# Fitting a minibinder to the strands of a DNA-binding protein

How does a small protein grip a surface where long, charged side chains lie among aromatic rings and small polar groups? Covering the rings can pay off, but any polar group cut off from water needs a new partner. That is the problem posed by the strands of Streptomyces single-stranded DNA-binding protein.

Target sequence: MNETMVTVVGNVATTPVYRELPTGPVARFRLAVPTRKYDRVQNTWSDGHTNFFTVWAWRALGTNVQGSVSVGEPVIVQGRLRVRDEERGGQHWTSADIEAVVVGHDLSRGTAAFRRVLKANPALTEPALREPALREPAAERDGEPSPVGR

The starting minibinder, 93 residues long: HPRRRGLDIIAPLERTFELAGKRRRIMAVLIRYGDGRAKVFANIYEIDDPGAPFVEEQALEIDELDLPPARQRELLEEGVALAIEQLAARLAQ

A model of the two together, with the target as the first chain:
């Protein structure tokens, strides 16, 4: 099995797009990853090209990404790299995608508030009772500690 | 390892529009680099197709030190307009 595992560090460049598909929830966002180049004339490093990746986060990771990251935030993503070629509407599209295994805030560049995910009893999680939590703004999360118990 | 400066994403702008019979969302950001350059990038996707790839456009490159909020908004609006024009041209081919 020849999966290409990558770890990339960058900034969230789009609001995560969240959908509940028949195969489970998914969130996707663009990750901007700067490169560096050496200026031999000035003997200095400067910013080079910025690469963009599409990060795919499935199931529970997708729900957590939707509630946890916003545009601009520094993140570390680890997962499987896929280069996709697709034809849509007579046009060819190539993208560099990461099927994420882990997404986390890059604490070398800021702080983050951790909240433990509570396990829901399926008999108690009516659709109307679950809706509001998936729409909270990520930029100003409440910061309250996770409740004890589940 | 050379030292790395992270990107500074200093403003976002999001808008819904229709092009070529599809509802689309454009998500533009102004990115400030450590060397003082700034760029507007736009990412566009089809709203009704969650599997459709993002289309990426680098719309503007800016070499200005002072970017107050009104200037940031102006650049984002210009970048959005250019990105939509570029996508329209691609789809017309």
């Amino acid at each position: 099995m020849n999966e290409t595992m990558v770890t990339v560090v960058g900034n969230v460049a789009t609001t995560p797009v969240y959908r509940e598909l028949p195969t489970g929830p998914v969130a996707r966002f663009r990750l901007a990853v700067p490169t560096r180049k050496y200026d031999r004339v000035q003997n200095t490093w400067s910013d080079g090209h910025t690469n963009f990746f599409t990060v795919w986060a499935w199931r529970a990771l997708g729900t957590n990404v939707q509630g946890s990251v916003s545009v601009g935030e520094p993140v570390i993503v680890q997962g499987r790299l896929r280069v996709r070629d697709e034809e849509r509407g007579g046009q060819h599209w190539t993208s560099a995608d990461i099927e994420a295994v882990v997404v986390g805030h890059d604490l070398s560049r800021g702080t983050a508030a951790f909240r433990r995910v509570l396990k829901a009893n399926p008999a108690l999680t009516e659709p109307a009772l679950r809706e509001p939590a998936l729409r909270e703004p990520a930029a100003e999360r409440d910061g309250e500690p996770s409740p004890v118990g589940r | 390892h050379p030292r790395r400066r992270g990107l500074d994403i200093i403003a976002p702008l999001e808008r819904t529009f229709e092009l070529a019979g599809k509802r689309r969302r454009i998500m533009a950001v102004l990115i400030r680099y450590g060397d003082g350059r700034a760029k507007v990038f736009a990412n566009i996707y089809e709203i009704d197709d969650p599997g459709a790839p993002f289309v990426e456009e680098q719309a503007l490159e800016i070499d200005e030190l002072d970017l107050p909020p009104a200037r940031q908004r102006e650049l984002l609006e210009e970048g959005v307009a250019l990105a939509i024009e570029q996508l329209a041209a691609r789809l017309a081919q």

The structures here are computed, and so is every binding outcome drawn from them; nothing is measured. Each variant mutates the baseline, the best binder design so far, and is compared with it.

## The first and third strands

What happens when Ile9 goes to Leu and Arg37 to Trp? Ile9, in the binder's first strand, rests against target Asn11 and Gly72, while Arg37, in the third, grazes target Asp47.

Result: Computed binding goes down, and the baseline stays. Leu9 adds target Ala13, but Trp37 finds no lasting partner and binder Met27 loses target Thr15. Either mutation could be responsible.

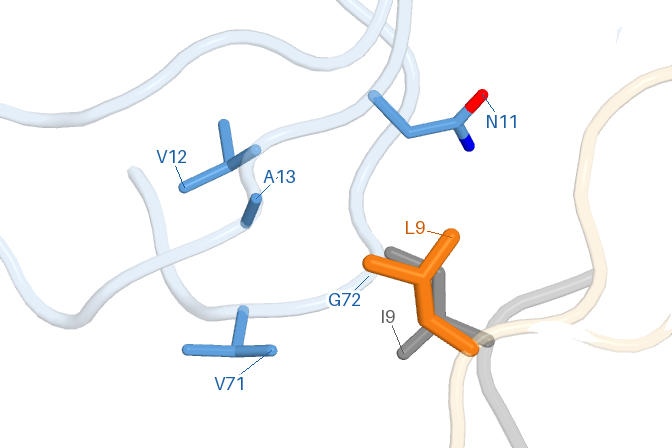
Ile9 to Leu near target Asn11, Ala13 and Gly72, with the old side chain gray, the new one orange and target residues blue. Dashes in these pictures mark polar contacts in a single prediction; the text follows the consensus of the predictions, so the two can differ.

What about Asn43 to Phe with Phe54 to Tyr? Third-strand Asn43 touches target Thr14 and hydrogen-bonds to Arg30. Phe54, in the following loop, lies against target Arg28, Arg30 and Thr54.

Result: Predicted binding is stronger, and both mutations enter the baseline. Phe43 gives up the hydrogen bond but reaches target Phe52, as binder Ile31 now does, while Tyr54 keeps the same neighbors. Added aromatic packing is a plausible reason, though neither mutation is tested alone.

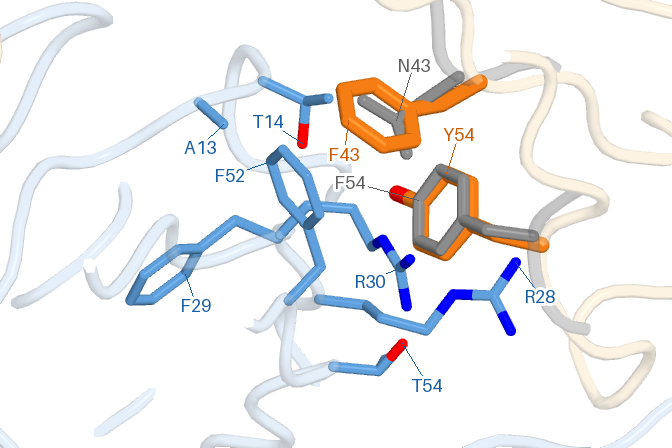
Asn43 to Phe and Phe54 to Tyr, with target Thr14, Arg28, Arg30 and Phe52.

How does the binder respond to Ile9 to Val and Ala52 to Gly? Ile9 now meets target Asn11, Ala13 and Gly72, and loop residue Ala52 makes a backbone hydrogen bond to target Arg28.

Result: This variant is a poorer predicted binder and is dropped. Val9 reaches only target Gly72, while Gly52 keeps the backbone bond. Valine may be too short, or glycine may loosen the loop.

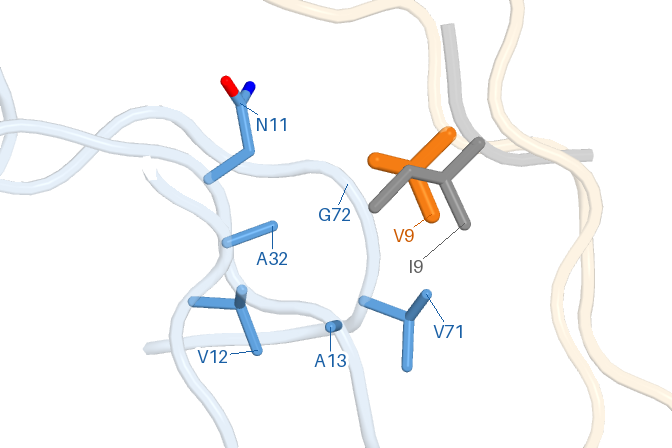
Ile9 to Val beside target Asn11, Ala13 and Gly72.

## The central strands and the long loop

What follows from Pro50 to Ala and Glu56 to Asp? In the loop, Pro50 contacts target Arg19 and Leu21, and its backbone bonds to Arg28. Fourth-strand Glu56 forms a salt bridge with target Arg30 and leans on Phe52.

Result: The pair is predicted to weaken binding and is not kept. Ala50 retains the backbone bond but shifts its packing to target Trp56. Asp56 scarcely reaches either former partner, suggesting that charge here needs enough length behind it.

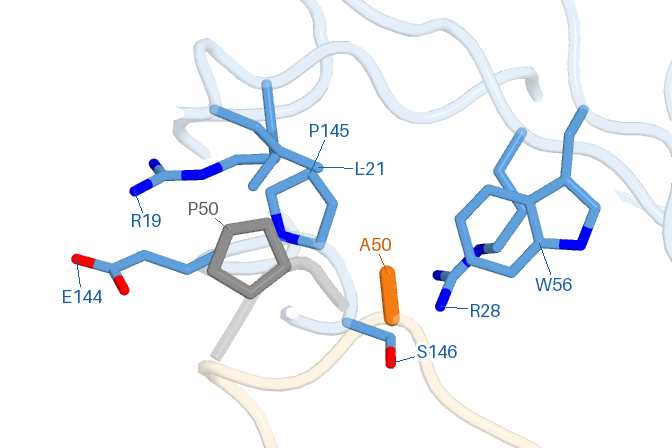
Pro50 to Ala among target Arg19, Leu21, Arg28 and Trp56.

How do Phe41 to Tyr and Phe43 to Arg fare? Both original third-strand rings touch target Phe52, and Phe43 also covers target Thr14 and Arg30.

Result: Computed binding goes down sharply, so the baseline stands. The binder shifts, Tyr41 adds target Thr50, and Arg43 holds only target Phe52. A positive charge facing target Arg30 is a likely source of trouble.

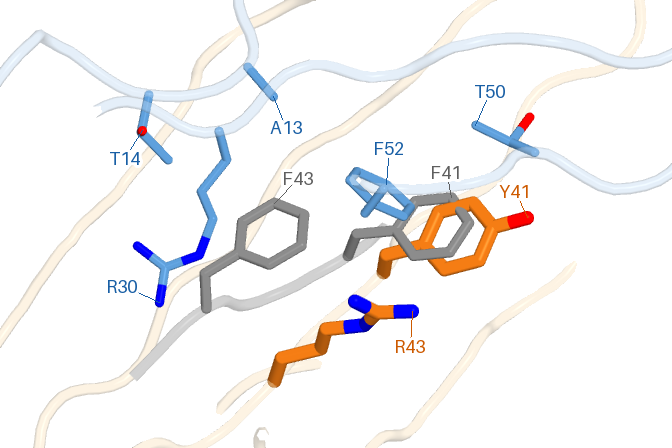
Phe41 to Tyr and Phe43 to Arg, with target Thr14, Arg30, Thr50 and Phe52.

And Phe43 to Glu, paired with Pro50 to Ser? These replace the ring lying on target Thr14, Arg30 and Phe52, and the proline beside target Arg19, Leu21 and Arg28.

Result: Predicted binding is far weaker, and neither mutation stays. The binder docks differently, with Glu43 forming salt bridges to target Arg28 and Arg30 and Ser50 just brushing target Leu21. Matching charges apparently cannot repay the packing lost at these positions.

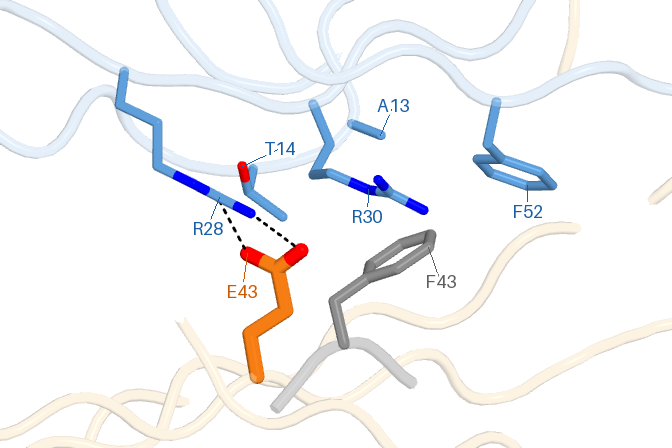
Phe43 to Glu near target Thr14, Arg28, Arg30 and Phe52.

What do Ile47 to Leu and Ala52 to Ile do to the loop? Both original residues hydrogen-bond through their backbones, Ile47 to target Arg19 and Ala52 to target Arg28.

Result: The variant is a much poorer predicted binder and is set aside. Both bonds vanish, binder Pro50 loses its packing, and Ile52 settles against a patch including target Arg84, Glu86 and Trp93. The loop seems to have traded useful anchors for less useful contacts.

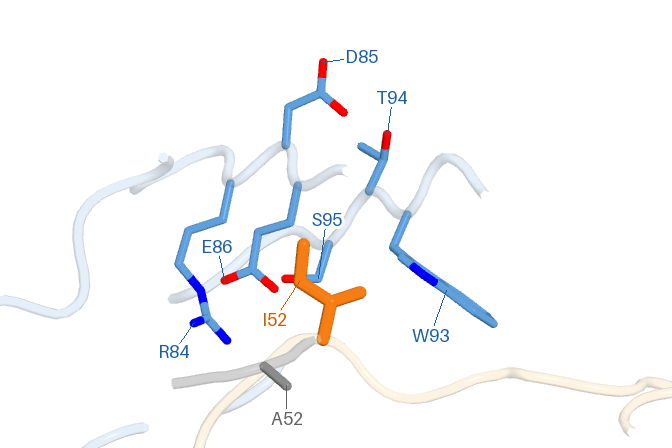
Ala52 to Ile with target Arg84, Glu86 and Trp93, the old binder overlaid on the new pose.

What is the effect of Tyr33 to Glu and Tyr54 to Glu? Second-strand Tyr33 sits against target Asp47 and hydrogen-bonds to Thr50, while Tyr54 spans target Arg28, Arg30 and Thr54.

Result: Computed binding goes down, and the tyrosines stay. Glu33 keeps only the hydrogen bond. Glu54 forms a salt bridge with target Arg30 but leaves its other neighbors. Broad rings probably cover these surfaces better than carboxylates, which are costly to take out of water.

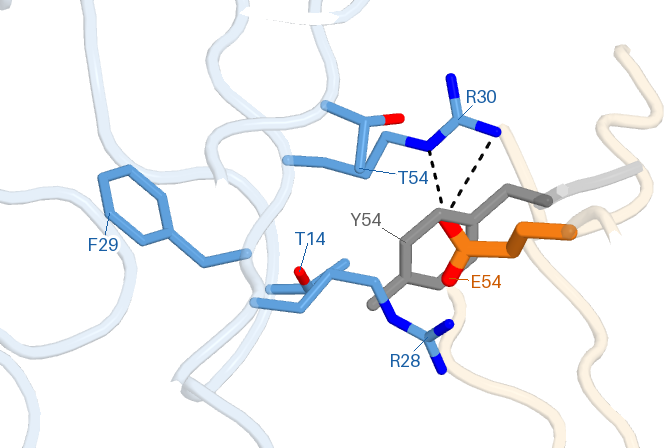
Tyr54 to Glu beside target Arg28, Arg30 and Thr54.

Where do Ile47 to Asn and Glu56 to Tyr lead? Ile47 supplies the backbone bond to target Arg19, and Glu56 the salt bridge to target Arg30.

Result: Together they are predicted to weaken binding greatly, and both are discarded. The binder shifts and both links break, leaving Asn47 without a stable partner and Tyr56 skimming target Trp93. Those links may help align the loop.

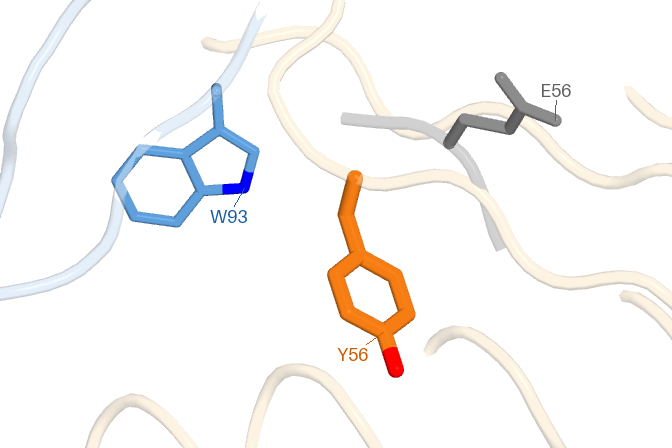
Glu56 to Tyr near target Trp93, the old binder overlaid on the new pose.

## The opening loop and the first two strands

What comes of Leu7 to Arg and Pro12 to Glu? Loop residue Leu7 nestles against target Ala32 and Pro34, with a backbone bond to Asn11. First-strand Pro12 touches target Val71.

Result: Predicted binding is weaker, leaving the baseline in place. Arg7 retains only target Pro34, and Glu12 still meets target Val71. Charged side chains are probably a poor match for these nonpolar partners.

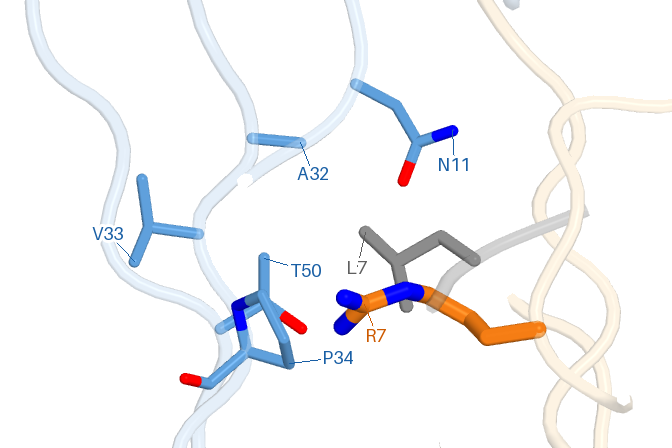
Leu7 to Arg with target Asn11, Ala32 and Pro34.

How about Pro12 to Trp with Met27 to Glu? Pro12 rests on target Val71, and second-strand Met27 on target Thr14.

Result: This is a better predicted binder and becomes the baseline. Trp12 stays on target Val71, while Glu27 adds hydrogen bonds to the backbone and side chain of target Thr15. Binder Leu7 and Asp8 also engage target Arg109, through a backbone bond and a salt bridge respectively. The gain could come from the larger ring, the new polar links or both.

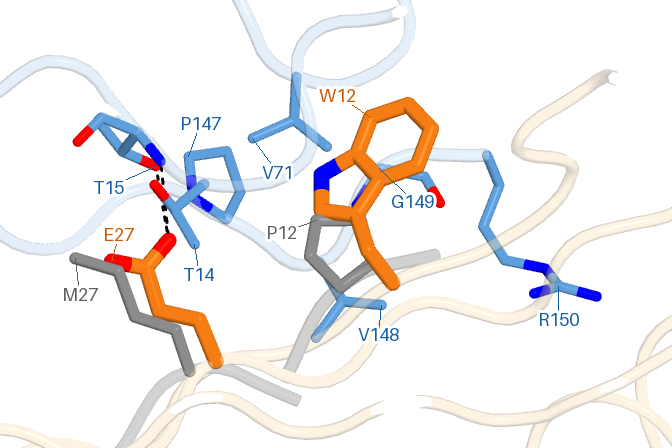
Pro12 to Trp and Met27 to Glu, with target Thr14, Thr15 and Val71.

What happens with Ile10 to Trp and Val29 to Trp? First-strand Ile10 has no regular target partner, and second-strand Val29 touches target Ala13.

Result: Computed binding goes down steeply, and the variant is dropped. Trp10 remains unengaged, while Trp29 spreads over target Asn11, Val12, Ala13, Ala32 and Val71. The links to target Arg109 disappear, and binder Ile9 leaves target Asn11, so the added bulk may displace neighboring contacts.

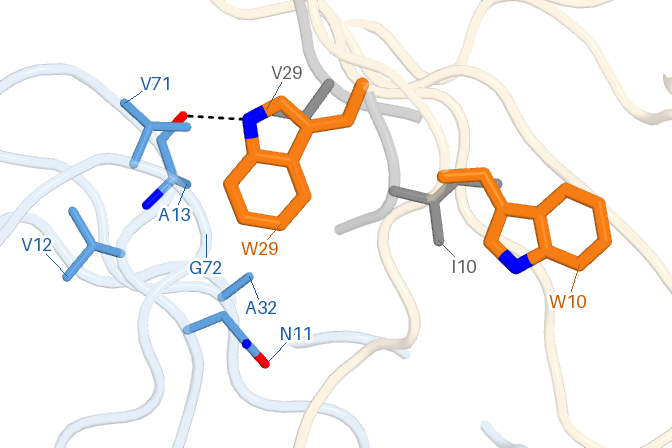
Ile10 to Trp and Val29 to Trp, with target Asn11, Ala13, Ala32 and Val71.

## Across the sheet and out to the helix

What changes with Phe43 to Leu and Pro69 to Trp? Phe43 now covers target Ala13, Thr14, Arg30 and Phe52, whereas Pro69, in the helix, makes no consistent target contact.

Result: Predicted binding is much weaker, so neither is kept. Leu43 has the same partners and Trp69 gains none, so these contacts do not explain the drop. Leucine may fit less snugly than a flat ring, or tryptophan may disturb the helix.

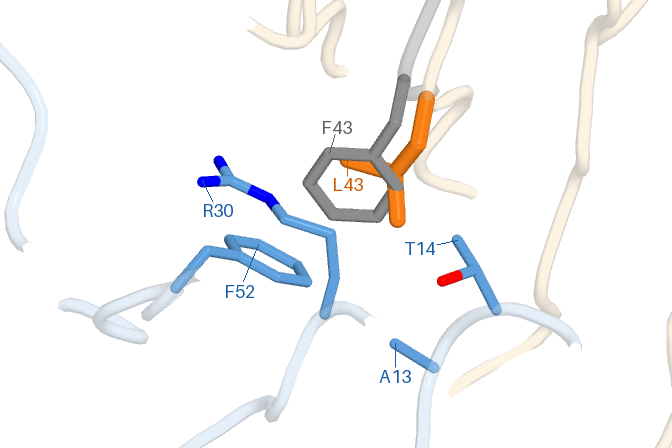
Phe43 to Leu among target Ala13, Thr14, Arg30 and Phe52.

How do two loop mutations, Arg5 to Asn and Gly34 to Ala, play out? Arg5 has no lasting target contact, and Gly34 lightly brushes target Arg36 and Asp47.

Result: Computed binding is essentially unchanged, and the baseline stays. Asn5 remains free, while Ala34 makes a backbone bond to target Asp47, which seems to add little.

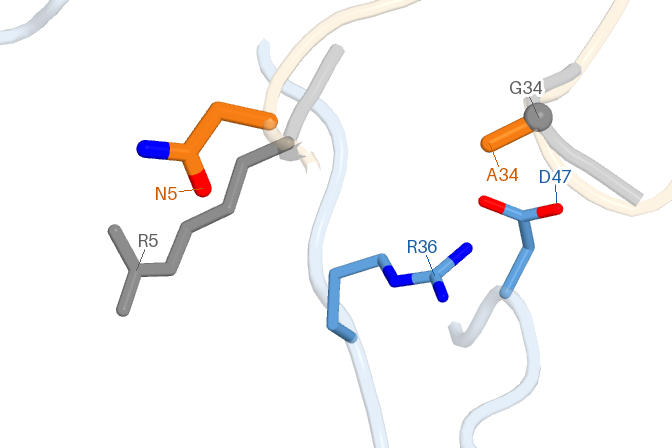
Arg5 to Asn and Gly34 to Ala, with target Arg36 and Asp47.

What about Arg32 to Gln with Phe41 to Tyr? Second-strand Arg32 does not reliably meet the target, and Phe41 lies on target Phe52.

Result: Predicted binding holds about level, and neither is adopted. Gln32 stays unengaged and Tyr41 preserves the ring contact. The hydroxyl appears tolerated, which points to binder Arg43 as the main problem in the earlier Tyr41 variant.

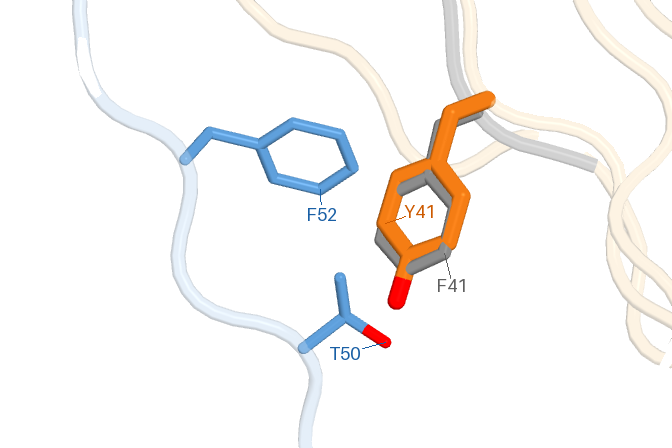
Phe41 to Tyr beside target Thr50 and Phe52.

What do Glu27 to Gly and Ala52 to Phe bring? Glu27 touches target Thr14 and hydrogen-bonds to Thr15, while the Ala52 backbone bonds to target Arg28.

Result: This is a comparable predicted binder, and the baseline remains. Binder Phe52 keeps the backbone bond, so bulk there can be accommodated. Gly27 loses contact, but binder Glu14 takes over the bonds to target Thr15, which may compensate.

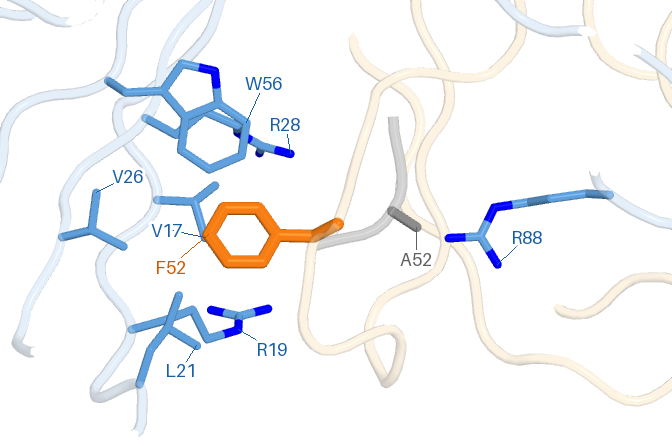
Ala52 to Phe near target Arg19, Leu21, Arg28 and Trp56.

How does the design respond to Phe41 to Leu and Arg90 to Met? Phe41 meets target Phe52, and helix residue Arg90 hydrogen-bonds to target Gln91 and rests on Trp93.

Result: The mutations are predicted to weaken binding and are left behind. Leu41 and Met90 touch the same partners, but the bonds to target Gln91 are gone, as is the one from binder Tyr33 to target Thr50. The cost may lie in the missing ring or the lost bonds.

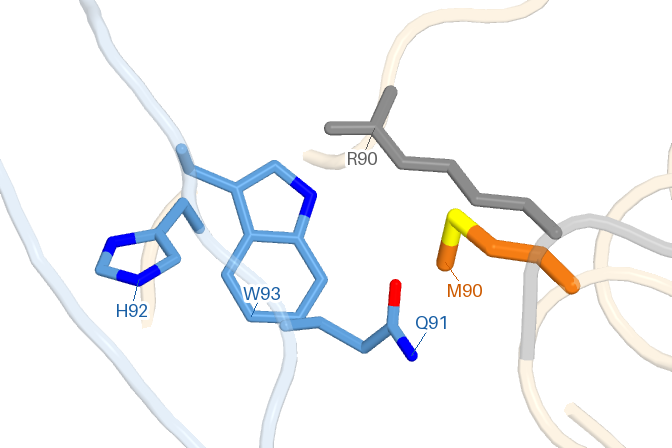
Arg90 to Met with target Gln91, His92 and Trp93.

What follows from Glu14 to Tyr and Arg90 to Lys? First-strand Glu14 only grazes target Thr15 in the baseline, while Arg90 engages target Gln91 and Trp93.

Result: Computed binding hardly moves, and the baseline is retained. Tyr14 has no firm partner, Lys90 just reaches target Gln91, and binder Arg25 picks up a bond to target Thr15. Arg90 thus looks replaceable, making Leu41 the likelier cause of the previous loss.

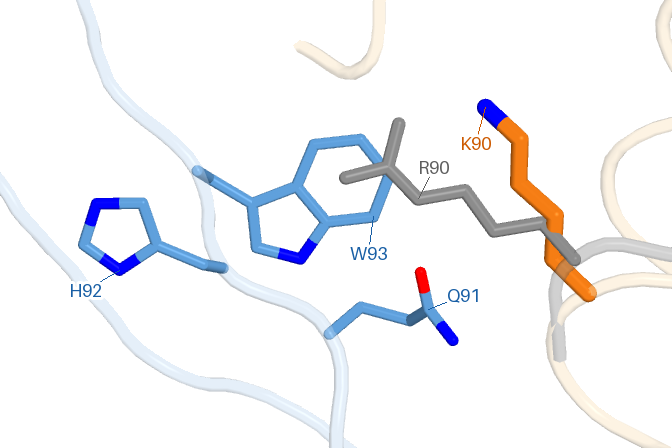
Arg90 to Lys beside target Gln91, His92 and Trp93.

## The whole interface

The best design carries Pro12 to Trp, Met27 to Glu, Asn43 to Phe and Phe54 to Tyr. It is a far better predicted binder than the starting design, and its interface is modelled with confidence.

Final sequence: HPRRRGLDIIAWLERTFELAGKRRRIEAVLIRYGDGRAKVFAFIYEIDDPGAPYVEEQALEIDELDLPPARQRELLEEGVALAIEQLAARLAQ

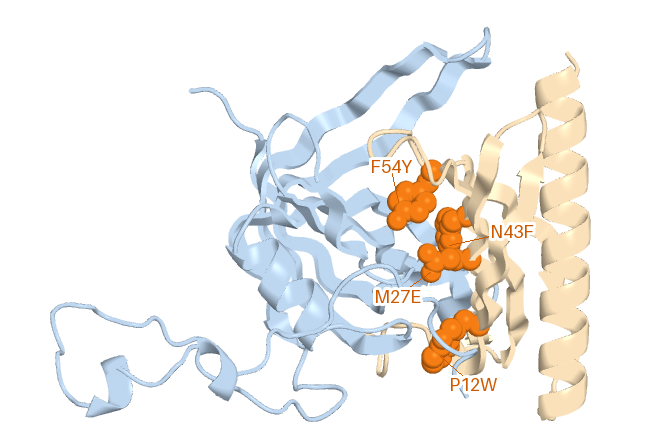
The final complex, with the target pale blue, the binder pale orange and side chains that differ from the start as orange spheres.

Because the mutations come in pairs, preferences at single positions are inferences. The predictions favor an aromatic center on the binder: Phe43 over target Thr14, Arg30 and Phe52, phenylalanine or tyrosine at position 41, and Tyr54 against target Arg28 and Arg30. Beside it, they favor Glu56 for its reach to target Arg30, and a loop that keeps Pro50 packed and the backbone bonds from positions 47 and 52 intact.

Toward the binder's edge, the preferred set is nonpolar Leu7 and Ile9, compact Val29, aromatic Trp12 and Tyr33, and a hydrogen-bonding partner for target Thr15, such as Glu27. The predictions disfavor replacing the central rings with charges or leucine, putting a charge at position 7, shortening positions 9 or 56, and crowding position 29. On this surface, new contacts seem to help most when the surrounding anchors stay in place.